Fitting a nanobody to a DUF1292 protein

A tryptophan sits on a beta strand of a DUF1292 domain-containing protein from Desulfobacterales, offering its broad indole ring to a binder. Near it lie a phenylalanine, several serines and a loop rich in acidic residues. This surface was the target for a nanobody that was mutated round by round, always starting from the best design so far. Every structure and effect described here was predicted, and none was measured.

Target sequence: MELDQTMEAYGFKISSSCSGFEWYVKEVEYKGNDAFVTITADDELHLPESVDEPVVVNITDHNSGNELETPQRFESLKSYLDTLNPPS

Starting nanobody: QVQLQESGGGSVQAGGSLRLSCVASGSSIIPIVMDWYRQAPGKQRELVAGINSRGRAIYGDFVKGRFTISRDNAKNTVYLQMDSLKPEDTAVYYCAAPYFGYDGGLDTYWGHGTQVTVSS

Residues are numbered sequentially along each chain, without an antibody numbering scheme. In the starting model, the nanobody's first binding loop, CDR1, covered the target's W23 and F21. CDR2 reached from the target's F21 to its acidic E44 and E67, while CDR3 lay against the target's S15, V25 and F36.

Round 1 tried I29A/Y102D. In CDR1, I29 had rested on the target's H62, while Y102 in CDR3 had no consistent partner. Computed binding went up, and both mutations were kept. A29 now lay against the target's S64, and D102 still made no steady contact. The nanobody's I58 picked up the target's G20, and its R56 lost a hydrogen bond to the target's D43 backbone. These small shifts do not clearly explain the gain.

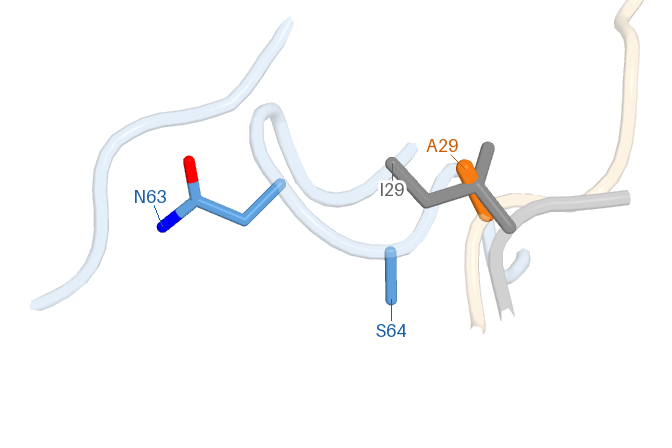
I29A near the target's N63 and S64, with the old binder laid onto the new pose, the old side chain gray, the new one orange and target residues blue. In every panel, a dashed line is a polar contact in that particular model; the text goes by what most predictions agree on, which may be fewer bonds.

Round 2 paired D35S with G50D. D35 in CDR1 had hydrogen-bonded to the target's S19, and G50 in CDR2 had only grazed the target's F21. The pair underperformed badly in silico, and no reliable bound arrangement emerged. Serine may have been too short to keep the hydrogen bond, or aspartate may have crowded a charge against the aromatic ring.

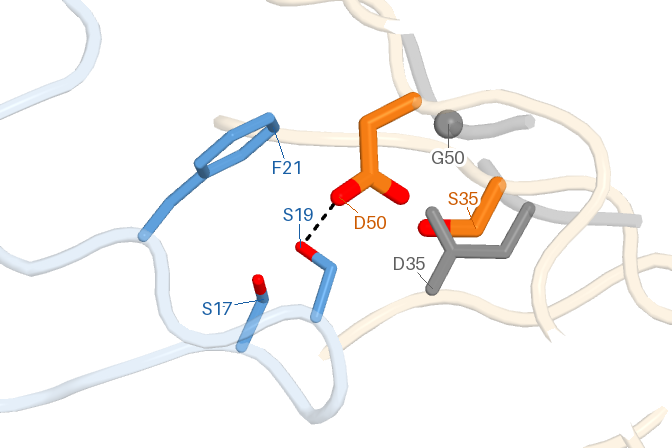
D35S/G50D beside the target's S17, S19 and F21.

Round 3 brought R56L/G105P. R56 in CDR2 had lain along the target's E44 and L45, forming a salt bridge with the glutamate, and G105 in CDR3 had brushed the target's S15. The modelled interaction got weaker. L56 still touched both neighbors, and P105 settled against the target's S15, but the salt bridge was gone. Losing a positive charge beside an acidic loop is a plausible cause, though proline may also have constrained CDR3.

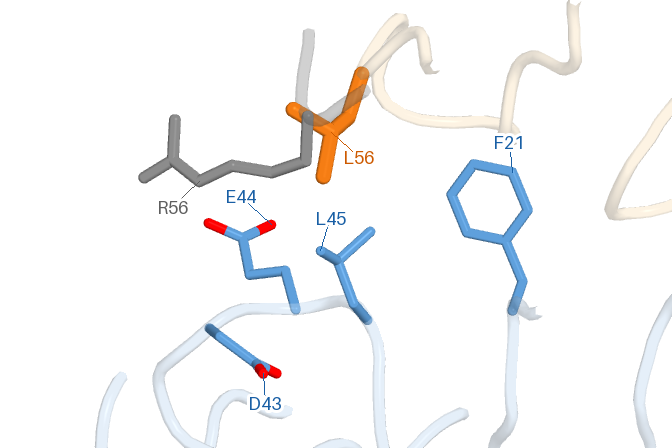
R56L with the target's F21, D43, E44 and L45.

Round 4 tested R54Y/G101A. R54 in CDR2 had formed salt bridges with the target's E44 and E67 and touched its P71, while G101 in CDR3 had just reached the target's F36. This variant outperformed the best design so far in silico and replaced it. Y54 spread over the target's T40, E44, V56, N58 and P71, hydrogen-bonding to T38 and the V56 backbone. A101 had no steady contact. The ring's broad footprint may have offset the lost salt bridges, but the gain could also have come from alanine stiffening CDR3.

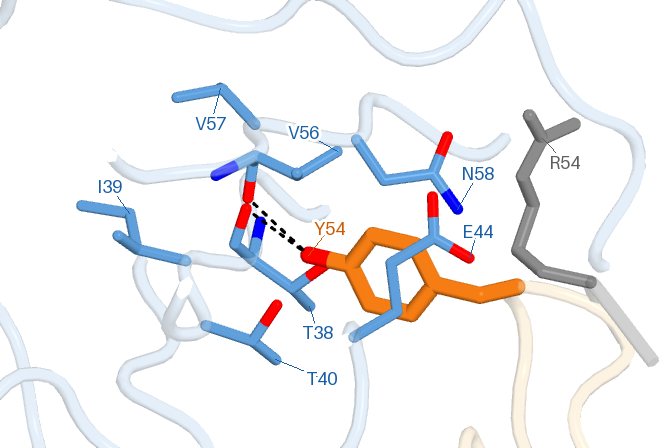
R54Y among the target's T38, T40, E44, V56 and N58.

Round 5 made the single mutation N52K in CDR2. The asparagine had leaned on the target's F21 and hydrogen-bonded to its E44 backbone. Computed binding fell sharply, leaving no trustworthy pose to inspect. A short, neutral amide probably suits this spot between a ring and a backbone much better than a long, charged lysine.

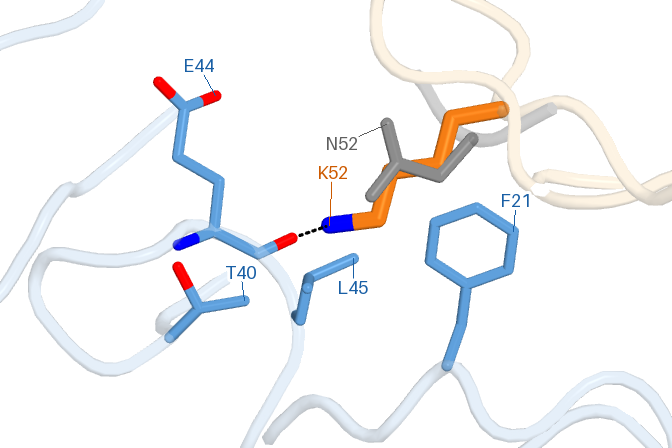
N52K near the target's F21, T40, E44 and L45.

Round 6 tried Y54S, replacing the ring that had stretched across the target's surface from T38 to P71. The modelled interaction became much weaker. S54 hydrogen-bonded to the target's E44 and N58 but gave up the tyrosine's broad contact. Apparently a small polar side chain could not make up for the surface left uncovered.

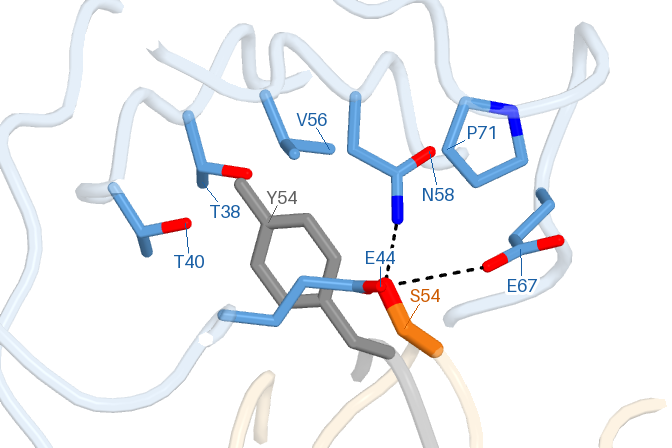
Y54S with the target's T38, E44, V56, N58 and P71.

Round 7 changed CDR3 with P98A/F100M. P98 had sat against the target's S17 and W23, and F100 against its K13, S15 and V25. Computed binding rose, and both mutations were carried forward. The nanobody shifted on the target: A98 held no steady contact, M100 lay on the target's V25 and F36, and I30 in CDR1 moved its backbone hydrogen bond from the target's H62 to S64. Flexible methionine may fit that hydrophobic patch well, or removing proline may have let the loop resettle.

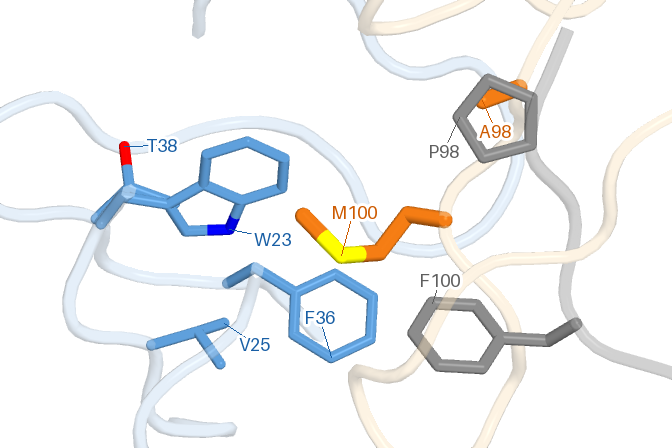
P98A/F100M near the target's W23, V25, F36 and T38, with the old binder laid onto the new pose.

Round 8 combined V33R with Y54S. V33 in CDR1 had nestled among the target's S17, F21 and W23, while Y54 had covered its E44, V56, N58 and P71. The combination was expected to hurt severely, and it yielded no dependable pose. Y54S had already been costly alone, so the share due to V33R is unknown, although arginine seems a poor match for a snug aromatic site.

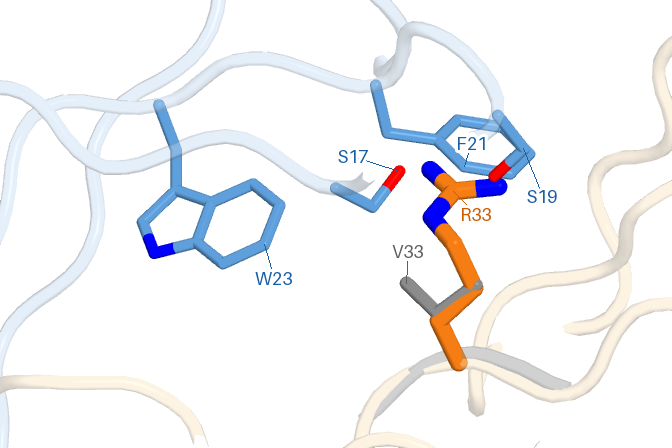
V33R beside the target's S17, S19, F21 and W23, with the variant laid onto the earlier design's pose.

Round 9 introduced M100D/D102S. M100 had touched the target's V25 and F36, and D102 had by now come to rest on the target's H62, with a hydrogen bond involving the backbone. Computed binding dropped steeply. D100 kept the target's F36 but lost V25, and S102 left H62 for a glancing contact with the target's E27. Placing a carboxylate on a hydrophobic patch was probably costly, and the lost histidine contact may have added to that.

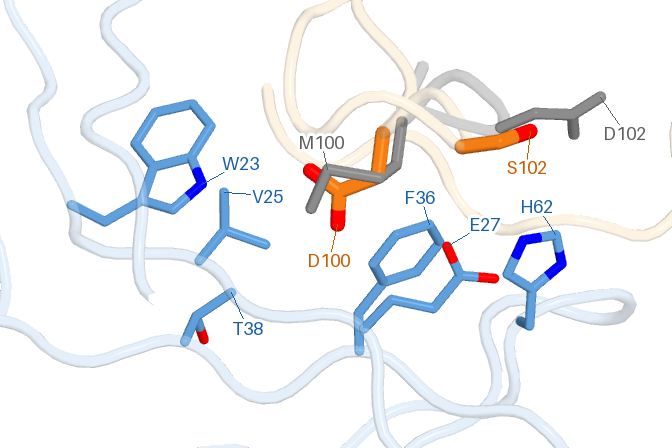
M100D/D102S with the target's V25, E27, F36 and H62.

Round 10 tried D102Q/G104D in CDR3. D102 had engaged the target's H62, and G104 had skimmed its K13, S15, V25 and F36. The variant underperformed by a wide margin in silico. Q102 stayed on the histidine without the hydrogen bond. D104 gained a salt bridge to the target's K13 and a hydrogen bond to its E27 backbone, but sat close to that glutamate's negative charge. Repulsion, or the loss of glycine's flexibility, may have outweighed the new bonds.

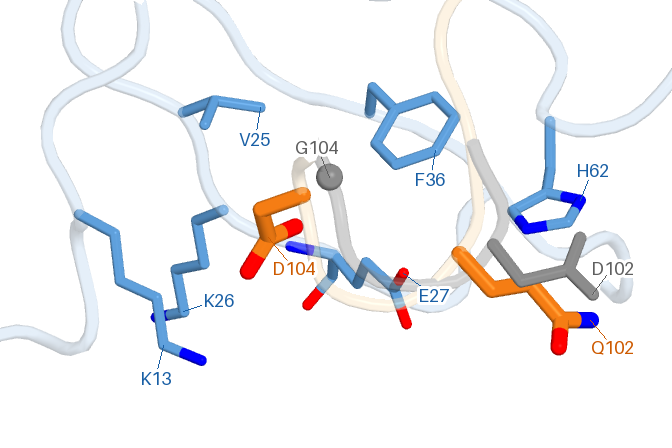
D102Q/G104D near the target's K13, V25, E27, F36 and H62.

Round 11 tested N52W/D103E. N52 had linked the target's F21 and E44 backbone, while D103 in CDR3 had a backbone hydrogen bond with the target's K13. The modelled interaction weakened. W52 touched the target's F21, W23 and T40 but lacked the hydrogen bond, and neighboring Y54 came away from the target's E44, V56 and P71. E103 formed a salt bridge with the target's K13 while approaching its like-charged E27. Either the extra bulk in CDR2 or that repulsion could explain the decline.

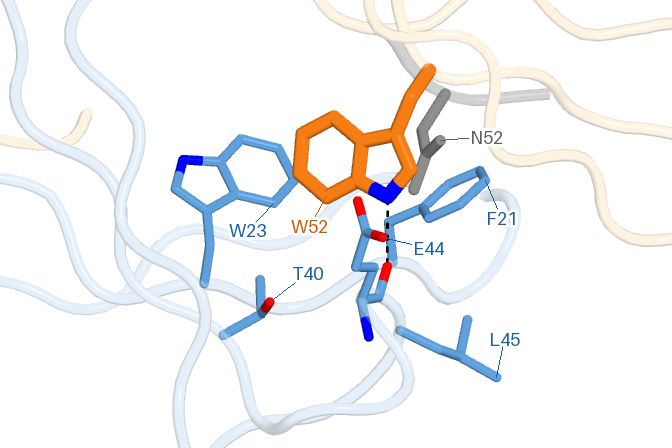
N52W among the target's F21, W23, T40, E44 and L45.

Round 12 paired G50I with L106Y. G50 had sat just within reach of the target's S19 and F21, and L106 in CDR3 had rested on its S17 and W23. Computed binding went far down, with no convincing placement of the nanobody. Both variants that added a side chain at position 50 ended this way, which suggests little room there, though each carried a second mutation.

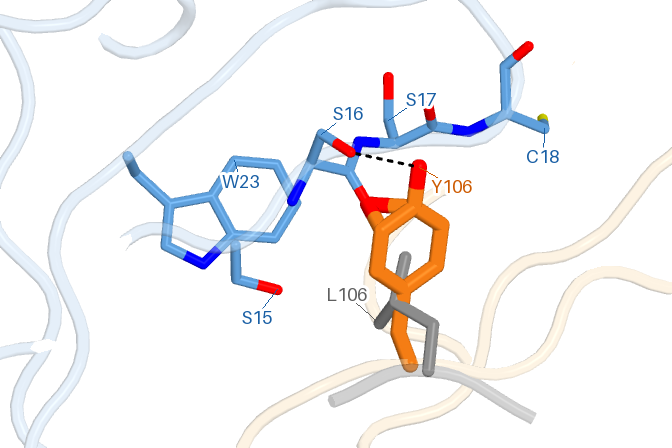
L106Y beside the target's S15, S16, S17, C18 and W23.

Round 13 made I32A in CDR1, where isoleucine had touched the target's W23. Computed binding was essentially unchanged, and the mutation was not kept. Alanine still reached the tryptophan, and the nanobody's M100 moved from the target's V25 toward that same ring. The extra bulk of isoleucine therefore seems dispensable here.

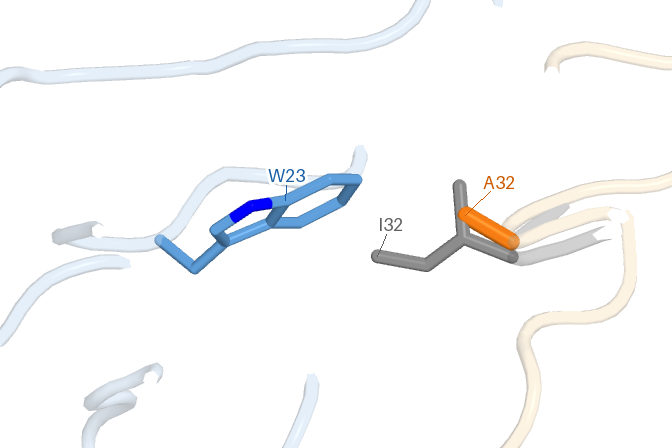
I32A against the target's W23.

Round 14 brought A101V/L106H. A101 had lightly touched the target's F36, and L106 had lain against its S17 and W23. The pair underperformed in silico. V101 made only glancing contacts, while H106 kept the target's W23 and exchanged S17 for a hydrogen bond to the S16 backbone. The nanobody's M100 and D102 lost the target's V25 and H62, respectively, so the mutations may have unsettled CDR3 as a whole.

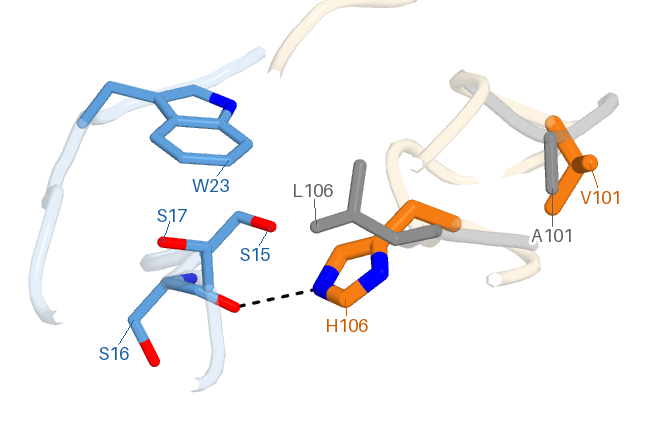
A101V/L106H with the target's S15, S16, S17 and W23.

Round 15 tried Y54L/R56E. Y54 had covered the target's E44, V56, N58 and P71, and R56 had touched its L45 and formed a salt bridge with E44. Computed binding went down. L54 reached only the target's E44 and P71, and E56 put a negative charge beside that same glutamate. Turning attraction into repulsion probably contributed, in keeping with round 3, although neither round changed position 56 alone.

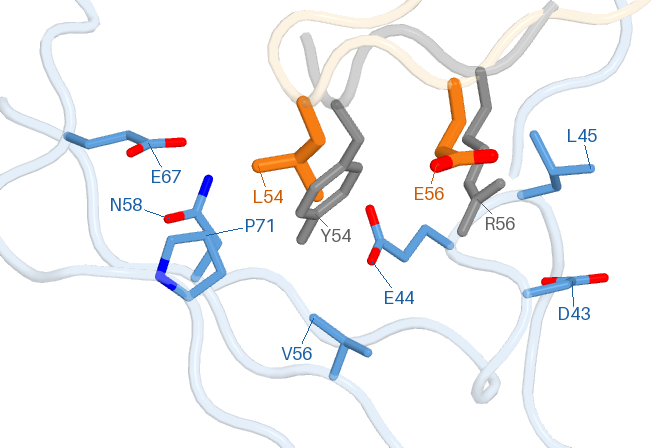
Y54L/R56E near the target's E44, L45, V56, N58 and P71.

Round 16 tested I30P/N52H. I30 had touched the target's N66 and shared a backbone hydrogen bond with its S64, while N52 had held its place at the target's F21 and E44. The modelled interaction got far weaker. P30 only brushed the target's S64 and G65, and H52 met the target's F21 and W23. Both hydrogen bonds were gone, a likely source of the loss. Proline has no backbone NH and restricts loop shape, and histidine, like tryptophan before it, did not reproduce the asparagine's bond.

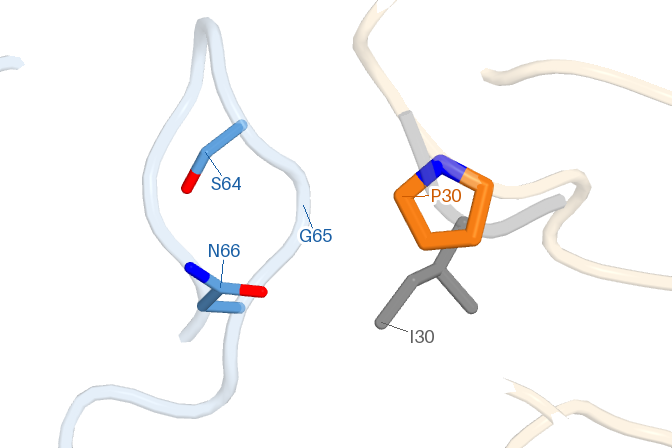
I30P beside the target's S64, G65 and N66.

Round 17 made Y54R, exchanging the ring on the target's E44, V56, N58 and P71 for the original arginine. The variant outperformed the best design so far in silico and was kept. R54 touched the target's P71 and restored the salt bridges to its E44 and E67, so matching those charges seems worth more than the ring's wider footprint. The gain in round 4 may thus have come from G101A, or the preference may have changed when the pose shifted in round 7.

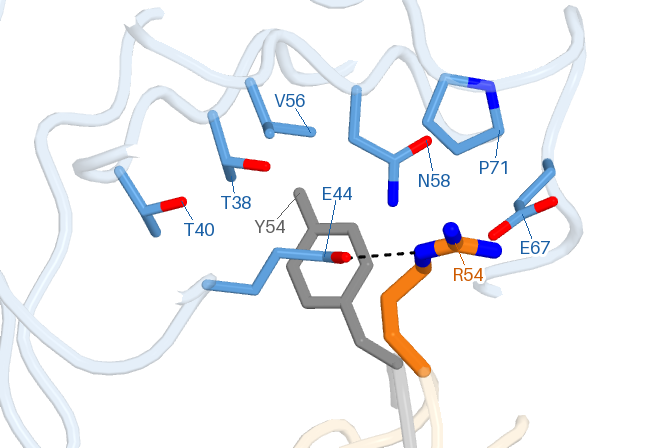
Y54R with the target's E44, V56, N58, E67 and P71.

That variant was the best design overall. It differed from the starting nanobody by I29A/P98A/F100M/G101A/Y102D and far outperformed it in silico, with a confidently predicted interface.

Final nanobody: QVQLQESGGGSVQAGGSLRLSCVASGSSAIPIVMDWYRQAPGKQRELVAGINSRGRAIYGDFVKGRFTISRDNAKNTVYLQMDSLKPEDTAVYYCAAAYMADDGGLDTYWGHGTQVTVSS

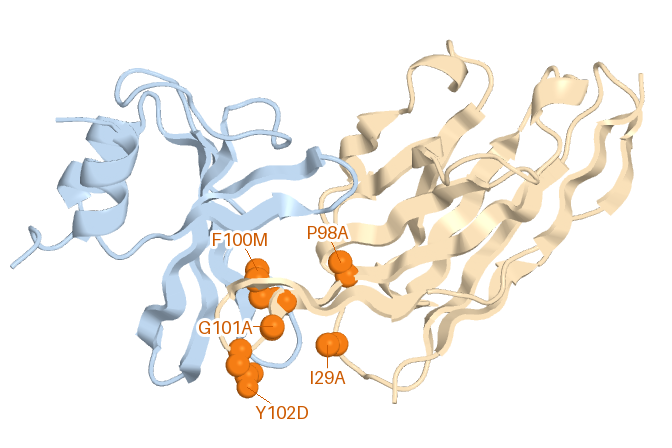
The whole final complex, with the target pale blue, the nanobody pale orange and side chains that differ from the start as orange spheres.

The predictions favor a binder that covers the target's F21 and W23 with moderately sized aliphatic side chains, here V33, I58 and L106, with either isoleucine or alanine at position 32. The nanobody's D35 and Y37 supply hydrogen bonds to the target's S19. At position 52, asparagine bonded to the target's E44 backbone fared better than every variant with something larger. The target's E44 and E67 are best met by long, positive side chains, with R54 reaching both and R56 reaching E44. Toward the edges, the models favor a hydrophobic M100 on the target's V25 and F36, D102 beside its H62, and a backbone at position 30 that can bond to its S64.

The predictions argue most directly against lysine at binder position 52 and serine at 54. Paired mutations add more tentative warnings against replacing the glycines at 50 and 104, putting charge at 33 or 100, placing proline at 30, and bringing acidic side chains close to the target's E27 or E44.